A nanobody interface on a bacterial thioesterase domain

A phenylalanine on an exposed strand, with a lysine two positions along, marked the site studied on this bacterial thioesterase domain-containing protein. Neighbouring strands and loops completed the surface. All structures and changes in binding described here were computed, and none was checked by measurement.

Target sequence: MQTSENTNFQLPDLKNSMGENLGIEFQSIQSGLVEATMPVDHRTCQPFGILNGGASLALAEIMAGHGSVPLCGPDQMPCGIQVSASHVSMMPVGTFVKATARLIQRGATLHVWNVDITSPSGKLISTARVVNLIVKKRQ

Starting nanobody sequence: EVKLVESGGGLVQPGGSLRLSCAASGSIFRIDSMGWYRQTPGKQRDLVADITTTGRTYYGDSVKGRFTISRDNTKNTVYLQMNSLKPEDTAVYYCYGGNEDDDAYWGQGTQVTVSS

Structure prediction before any mutation:
């Protein structure tokens, strides 16, 4: 338990979900650290060929949700209750964004994640905050 | 001006291997991200693999575990080792490089064909 922080968790299968529709691909999930990519193309862009900020919000929330799951007890699940972001640069279609979600607070009932989304070369495109409420699964 | 030159494409049987190379040359500089995209006719380019100057790697789901990207920063060269090739890997593979200002550089592409 104490030494599992560097353990890579099994990546989720996004089949039949918004994550698949947006082309999101997880690279790694570790305790408090999630890495993923998302294409910048017709699935995720504005009609004028720039990444849609809403797709970036979806990416952040999906990453944080899956990041919280392995941190929950067996009868618990995360429930997203807030996502907010600052979209600080435009990202034109043609390549992809890299995203890193880092757990900044692990409380008994709340997980708070920061998600930075960058161009392939590392330029900041968006920074987001996601809050997950940790709830008991219904029987 | 930055030029990217790919090599190593060709015809291979299913289950085979190929190694692609891409060398960057020109009057500058730092290319912070280098990698590979592929495109089949009538489809958009898809990310195959990306690697940073510090060695951090990113892969598309369909190639993860089969392809390995590596980089020689002293030669500004990126390599793609493609193992366990499948017919669906048939595509034109484009080398890509990007700097911190999001200037993007593309190679001319090299054909990879996986067919029995």
């Amino acid at each position: 338990m104490q030494t599992s922080e560097n353990t890579n968790f099994q990546l989720p299968d996004l089949k039949n979900s918004m994550g698949e529709n947006l082309g999101i691909e997880f690279q790694s999930i570790q305790s408090g650290l999630v890495e993923a990519t998302m294409p910048v193309d017709h699935r995720t862009c504005q009609p004028f060929g720039i990444l849609n900020g809403g797709a970036s919000l979806a990416l952040a929330e999906i990453m944080a949700g899956h990041g919280s799951v392995p941190l929950c007890g067996p009868d618990q699940m995360p429930c997203g209750i807030q996502v907010s972001a600052s979209h600080v640069s435009m990202m034109p279609v043609g390549t992809f964004v890299k995203a890193t979600a880092r757990l900044i607070q692990r409380g008994a009932t709340l997980h708070v994640w920061n998600v930075d989304i960058t161009s392939p070369s590392g330029k900041l495109i968006s920074t987001a905050r996601v809050v997950n409420l940790i709830v008991k699964k219904r029987q | 001006e930055v030029k990217l030159v790919e090599s190593g494409g060709g015809l291979v049987q299913p289950g085979g291997s190929l190694r692609l190379s891409c060398a960057a040359s020109g009057s500058i500089f730092r290319i912070d991200s280098m990698g590979w995209y592929r495109q089949t006719p009538g489809k958009q380019r898809d990310l195959v693999a990306d690697i940073t100057t510090t060695g951090r790697t990113y892969y598309g789901d369909s190639v993860k575990g089969r392809f390995t990207i590596s980089r020689d920063n002293t030669k500004n060269t990126v390599y793609l080792q493609m193992n366990s090739l499948k017919p669906e890997d048939t595509a034109v593979y484009y080398c890509y490089g990007g700097n911190e200002d999001d200037d993007a550089y593309w190679g001319q592409g090299t054909q990879v064909t996986v067919s029995s």

Residues were numbered sequentially along each chain, without an antibody numbering scheme. Initially, binder Tyr37, Leu47 and Asp50 surrounded that phenylalanine, target Phe96. Every change was made in the binder, and each variant was compared with the current lead, the best design up to that point.

1. The first variant changed tyrosine 58 to phenylalanine in CDR2 and tyrosine 96 to glutamate in CDR3. The former had rested against target Gln27, Thr37 and Lys98, the latter against target Thr95 and Pro120. The predicted effect on binding was strongly negative. No reliable complex emerged, so the cause was uncertain, although glutamate would poorly replace a ring beside proline.

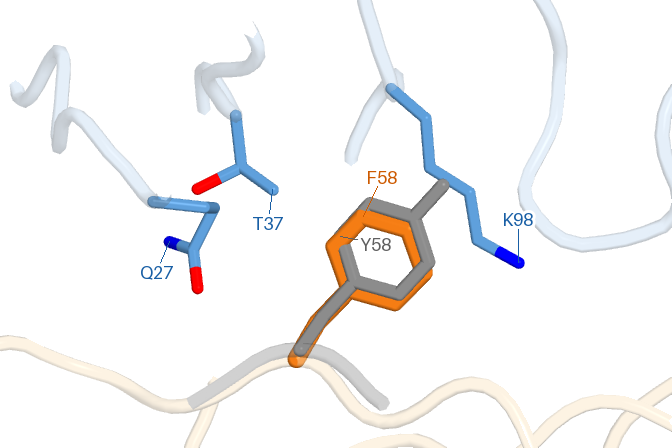
Tyrosine 58 to phenylalanine is shown near target Gln27, Thr37 and Lys98, with the old side chain gray, the new one orange and target residues blue. Throughout, dashed lines are the polar contacts of just the one model drawn; the text goes by what most predictions agree on, which may be fewer bonds.

2. Tyrosine 58 to phenylalanine was next paired with aspartate 50 to tryptophan. Asp50, in CDR2, had touched target Phe96 and formed a salt bridge with target Lys98. The substitutions were predicted to reduce affinity sharply. The binder could not be placed with confidence; tryptophan removed a complementary charge and may have crowded the site.

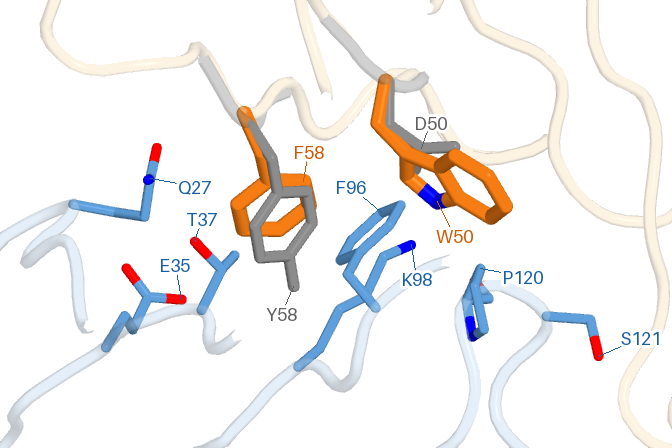
Tyrosine 58 to phenylalanine and aspartate 50 to tryptophan are overlaid on the earlier pose near target Gln27, Phe96 and Lys98.

3. This variant combined arginine 30 to glycine in CDR1 with threonine 53 to valine, threonine 57 to lysine and tyrosine 58 to tryptophan in CDR2. Apart from Tyr58, only Thr57 had reached the target, grazing Gln27. Its modelled binding outperformed the starting design, and it became the current lead. Trp58 kept the tyrosine's partners and added target Glu35, while the other new residues made no persistent contact. The broader ring was a plausible, though not isolated, cause.

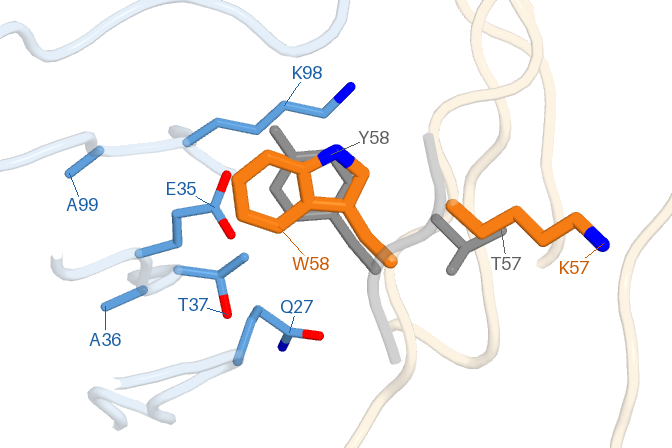
Tyrosine 58 to tryptophan and threonine 57 to lysine are shown near target Gln27, Glu35, Thr37 and Lys98.

4. Changing lysine 57 to threonine and tryptophan 58 to tyrosine restored two original residues, of which only position 58 had been lying firmly against the target. The computed effect on binding was negative. Tyr58 fell short of target Glu35, and binder Ser33 lost its packing against target Ser121. Because Gly30 and Val53 remained, the comparison supported a contribution from the reverted pair, probably through the larger ring.

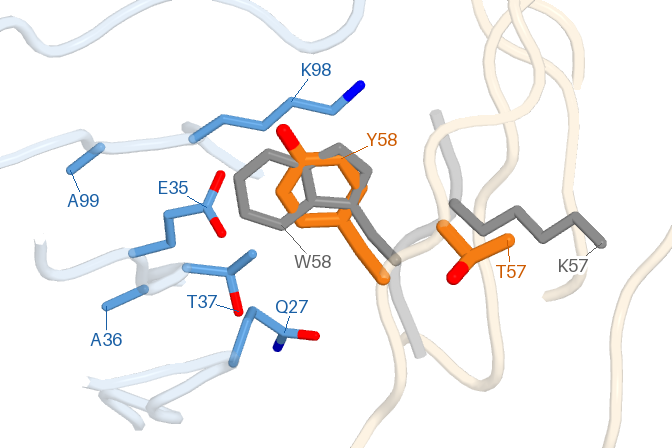
Tryptophan 58 to tyrosine and lysine 57 to threonine are shown near target Gln27, Glu35, Thr37 and Lys98.

5. Lysine 57 to isoleucine, at a position without lasting contacts, accompanied tryptophan 58 to glutamine, where the ring had spanned target Gln27, Glu35, Thr37 and Lys98. These substitutions greatly reduced predicted affinity. No dependable binding mode was found, perhaps because a flexible amide could not cover the strands as a flat ring did.

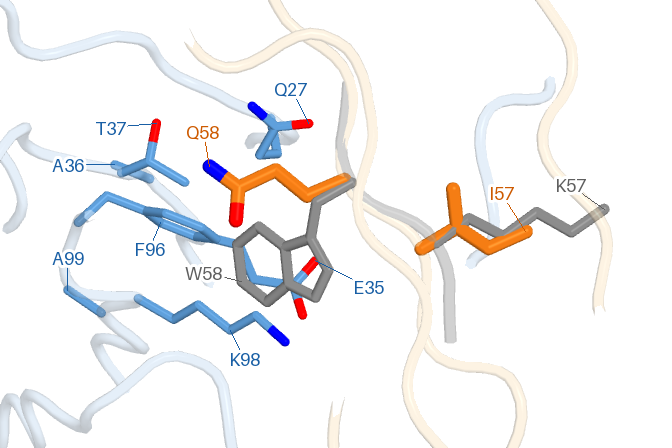
Tryptophan 58 to glutamine and lysine 57 to isoleucine are overlaid on the earlier pose near target Gln27, Glu35, Thr37 and Lys98.

6. The changes were aspartate 32 to leucine, aspartate 50 to phenylalanine, threonine 52 to lysine and asparagine 99 to arginine. Asp32 and the Asn99 backbone had engaged target Ser121, while Asp50 paired with target Lys98 and Thr52 brushed it. In the prediction, this variant fell far below the current lead. Its orientation was unresolved. Removing an acid while adding a lysine near target Lys98 may have created repulsion.

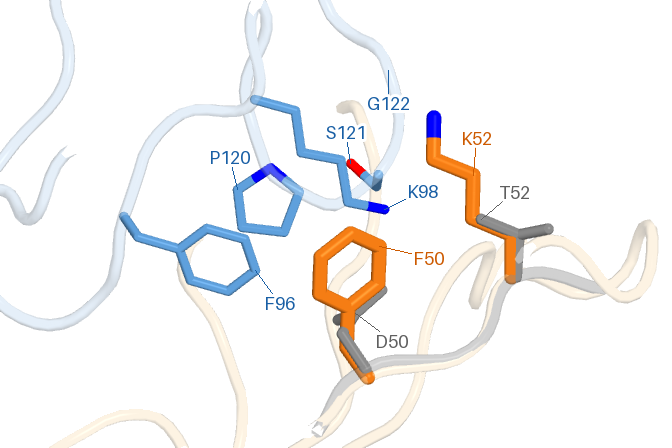
Aspartate 50 to phenylalanine and threonine 52 to lysine are overlaid on the earlier pose near target Phe96 and Lys98.

7. Aspartate 32 to glutamine altered a CDR1 residue lying against target Ser121. The effect on predicted binding was negative. Gln32 retained that contact, although neighbouring binder Ser33 lost its own with Ser121. This small difference did not clearly explain the decline.

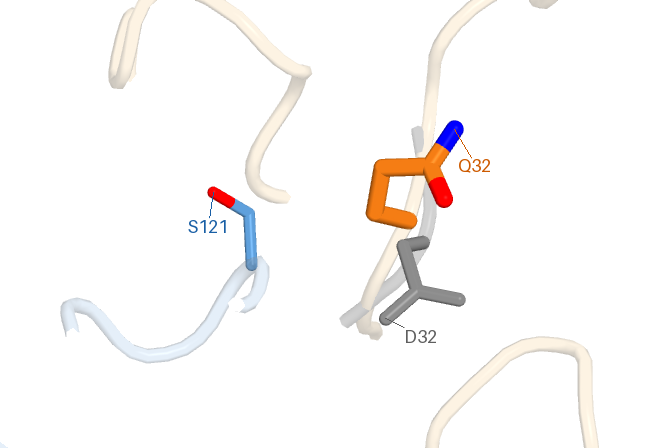
Aspartate 32 to glutamine is shown beside target Ser121.

8. Aspartate 50 to glutamate lengthened the partner of target Lys98, and glycine 98 to alanine added a methyl group where CDR3 skimmed target Ser121. The substitutions were expected to weaken affinity severely. The complex was not confidently modelled. Since the charge was preserved, the length of the acid may have mattered, although the alanine could not be excluded.

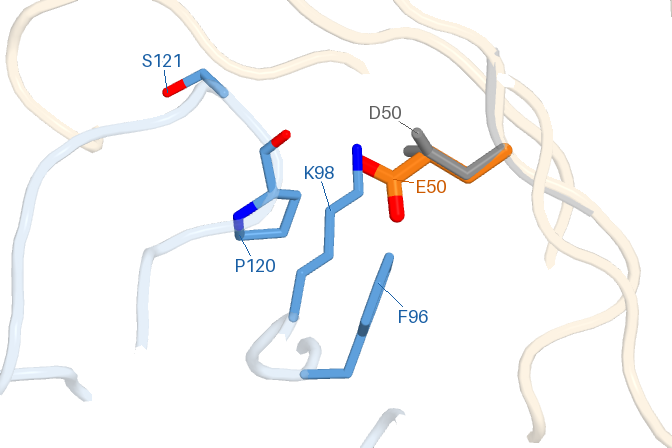
Aspartate 50 to glutamate is overlaid on the earlier pose near target Phe96 and Lys98.

9. Arginine 56 to lysine, in CDR2, was combined with alanine 104 to valine, in CDR3. Arg56 had formed a salt bridge with target Glu35, and Ala104 had only just reached target Thr95. Computed binding surpassed the current lead, and both changes were carried forward. Lys56 preserved the bridge, and Val104 packed against Thr95, possibly filling spare space. Binder Tyr96 shifted from target Thr95 and Pro120 to Phe96. Target Ser121 gained a hydrogen bond from the binder Gly98 backbone but lost contact with binder Ser33. Neither change could be credited alone.

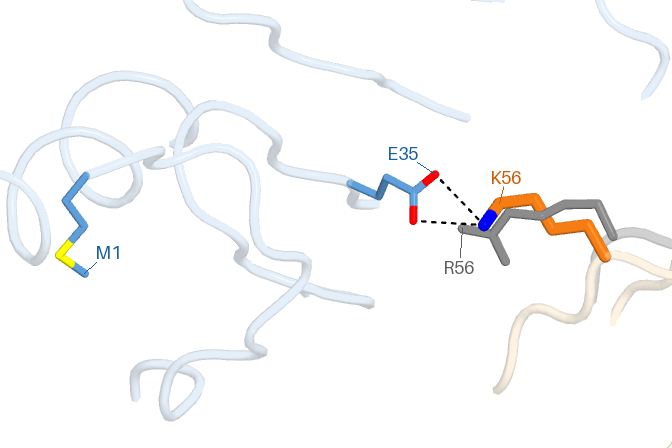
Arginine 56 to lysine is shown with target Met1 and Glu35.

10. This variant carried methionine 34 to tryptophan, lysine 56 to serine, tryptophan 58 to tyrosine and aspartate 102 to glycine. Met34 had no regular target partner, Lys56 and Trp58 both met target Glu35, and Asp102 bonded with target Ser119 and Lys123. The modelled effect was strongly negative. No credible arrangement was obtained, possibly because contacts were removed on both flanks of the site at once.

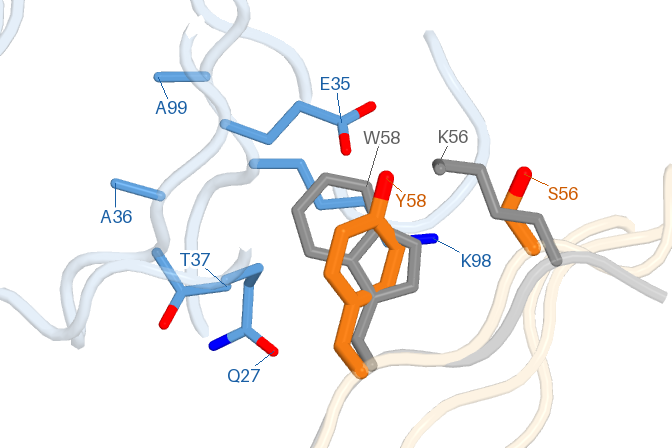
Tryptophan 58 to tyrosine and lysine 56 to serine are overlaid on the earlier pose near target Gln27, Glu35, Thr37 and Lys98.

11. Serine 33 to glutamine enlarged a CDR1 residue that sat against target Pro120. The substitution cut predicted affinity drastically. This change alone left the binder without a well-defined position, suggesting little room beside the proline.

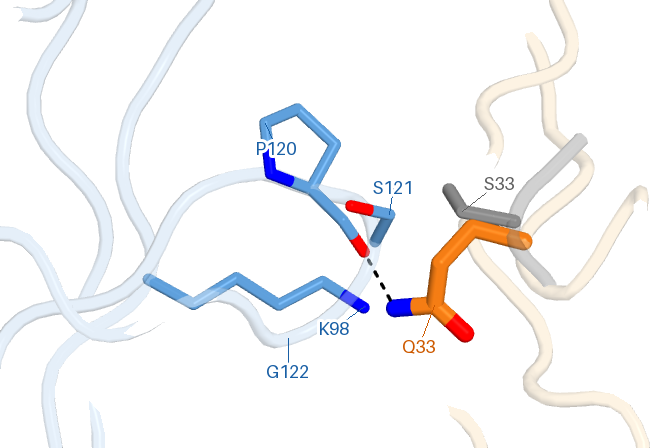
Serine 33 to glutamine is shown near target Lys98, Pro120 and Ser121.

12. Aspartate 32 to leucine, aspartate 50 to threonine, tyrosine 96 to asparagine and glycine 98 to serine were made together. Asp32 and Gly98 had contacted target Ser121, Asp50 and Tyr96 target Phe96, and Asp50 also target Lys98. The variant was predicted to underperform the current lead by a wide margin. Its placement was unreliable, consistent with, but not proving, a need for the Asp50 salt bridge.

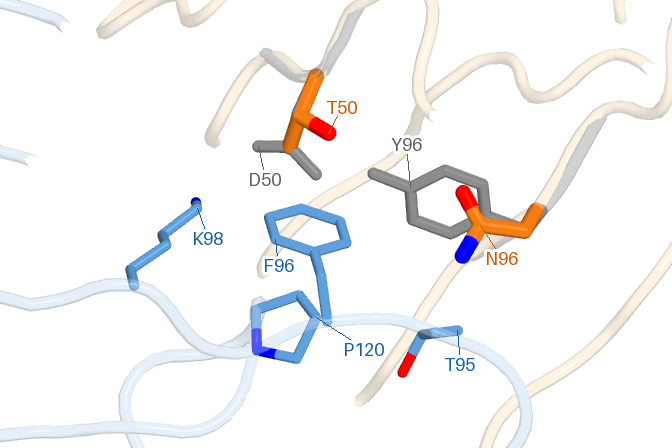
Aspartate 50 to threonine and tyrosine 96 to asparagine are overlaid on the earlier pose near target Thr95, Phe96 and Lys98.

13. Glycine 98 to valine introduced a branched side chain where the binder backbone had hydrogen-bonded to target Ser121. The computed effect was positive, and this variant became the current lead. Val98 lightly touched target Pro120 and Ser121. Binder Asp102 gained a hydrogen bond to Ser121 but lost its salt bridge with target Lys123, while the Asn99 backbone bond and the packing of binder Trp106 against target Thr95 also disappeared. These contacts did not explain the gain; valine may have stiffened CDR3. Its acceptance suggested that bulk at this position had not caused the setbacks in variants 8 and 12.

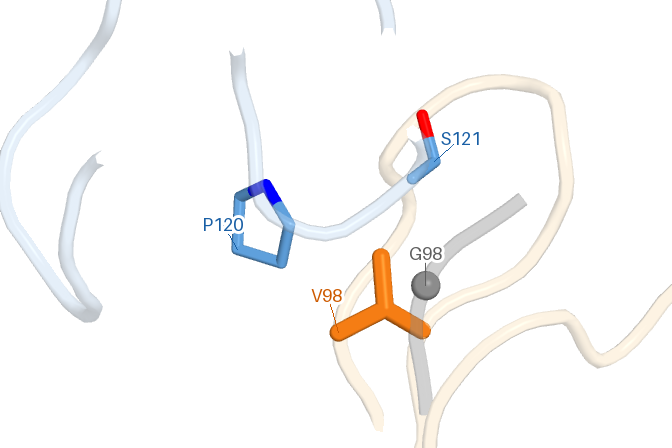
Glycine 98 to valine is shown beside target Pro120 and Ser121.

14. Tyrosine 96 to serine and asparagine 99 to glycine shortened CDR3 residues that now only grazed target Phe96 and Ser121, respectively. The substitutions lowered expected affinity. Ser96 made no lasting contact and Gly99 remained marginal, although binder Val98 settled against target Pro120. A cavity or a looser loop might have accounted for the loss.

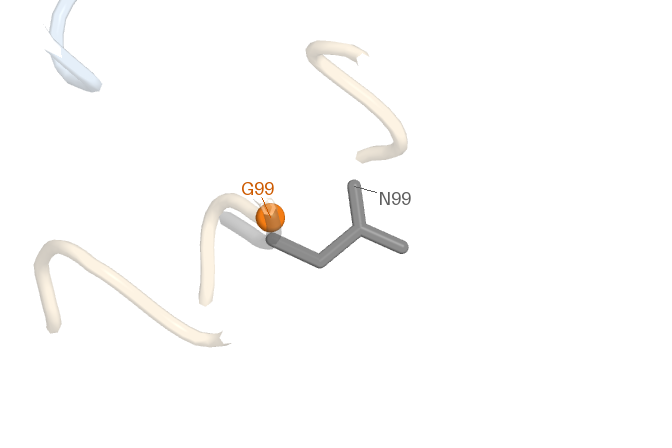
Asparagine 99 to glycine is shown, with no target residue near enough to be drawn.

15. Aspartate 32 to glutamine was combined with aspartate 102 to leucine. Asp32 had lain against target Ser121, and Asp102 had hydrogen-bonded to target Ser119 and Ser121. Predicted binding exceeded that of the current lead, and both changes were retained. Gln32 still touched Ser121, while Leu102 nestled against target Met91 and Lys123. Binder Val98 packed against target Pro120 and Ser121, and the Asn99 backbone bond returned. Leucine plausibly suited the methionine and the lysine's hydrocarbon stem. It was the likelier contributor, since Gln32 alone had been unfavourable, albeit in an earlier background.

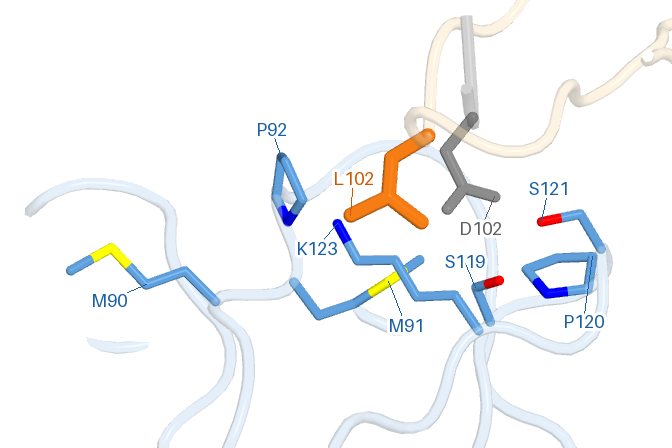
Aspartate 102 to leucine is shown near target Met91, Ser119, Ser121 and Lys123.

16. Serine 33 to arginine was paired with glutamate 100 to phenylalanine. Ser33 had adjoined target Pro120, and Glu100, in CDR3, had brushed target Ser121 and Lys123. The predicted effect on binding was severely negative. No trustworthy complex resulted. As with glutamine, a long side chain at position 33 probably did not fit, though the phenylalanine may have contributed.

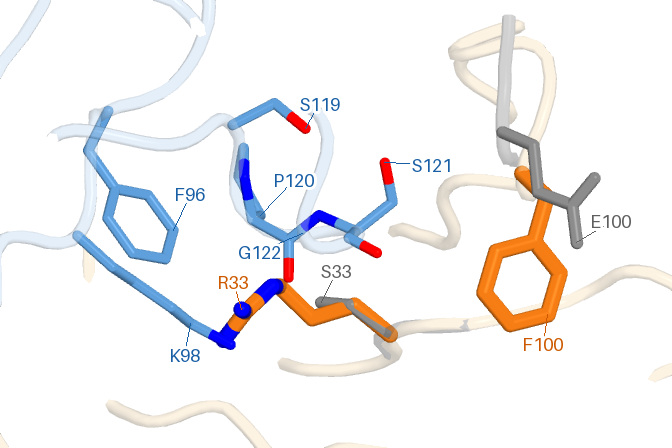
Serine 33 to arginine and glutamate 100 to phenylalanine are overlaid on the earlier pose near target Lys98, Pro120 and Ser121.

17. The changes were threonine 52 to asparagine, lysine 56 to serine, tyrosine 96 to asparagine and valine 104 to threonine. Thr52 and Tyr96 had skimmed target Lys98 and Phe96, Lys56 had paired with target Glu35, and Val104 had pressed against target Thr95. The substitutions greatly reduced modelled affinity. Ser56 lost the salt bridge, Asn52 only grazed target Lys98 and Pro120, and Asn96 and Thr104 scarcely reached Thr95, whose backbone lost a hydrogen bond from binder Tyr37. Weaker charge pairing and looser packing probably acted together.

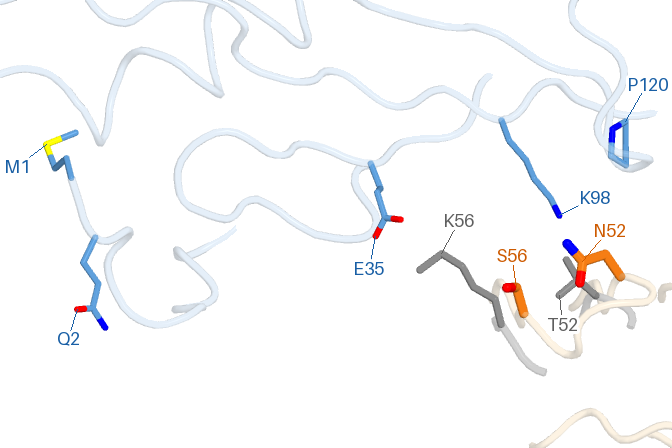
Lysine 56 to serine and threonine 52 to asparagine are shown near target Glu35, Lys98 and Pro120.

The best design overall was variant 15, with a confidently modelled interface and predicted binding far better than at the start. It carried Gly30, Gln32, Val53, Lys56, Lys57, Trp58, Val98, Leu102 and Val104.

Final nanobody sequence: EVKLVESGGGLVQPGGSLRLSCAASGSIFGIQSMGWYRQTPGKQRDLVADITVTGKKWYGDSVKGRFTISRDNTKNTVYLQMNSLKPEDTAVYYCYGVNEDLDVYWGQGTQVTVSS

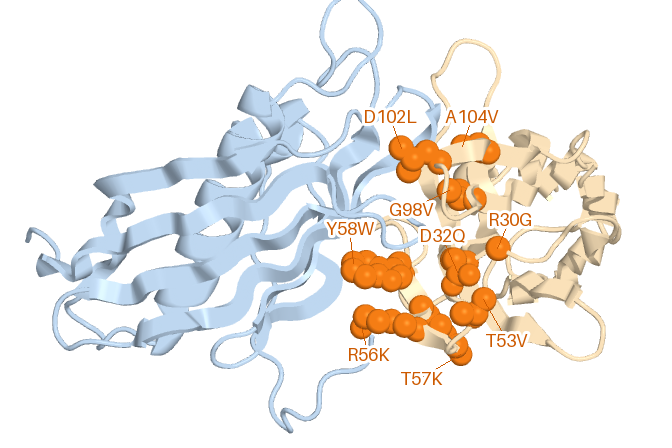
The final complex is shown with the target pale blue, the binder pale orange and side chains differing from the start as orange spheres.

At the centre of the site, the predictions favoured binder Tyr37 and Leu47 around target Phe96, with a short acid, Asp50, facing target Lys98. On the adjacent strands they favoured a broad aromatic ring at binder position 58, across target Gln27, Glu35, Thr37 and Lys98, and a positive charge at position 56 for Glu35. Along the loops and strand edge, they preferred a small residue at binder position 33 beside target Pro120, and aliphatic side chains at 98, 102 and 104 against target Pro120, Met91 and Thr95, respectively. Hydrogen bonds from binder Gln44, Tyr59, Asp61 and Lys64 to target His42, Gln27, Glu25 and Phe26 were present in both starting and final designs, but those positions were never varied. The predictions argued most directly against enlarging binder Ser33. They also disfavoured replacing binder Asp50 or Tyr96, shrinking the ring at 58 and removing the charge at 56, although those changes were only examined alongside others.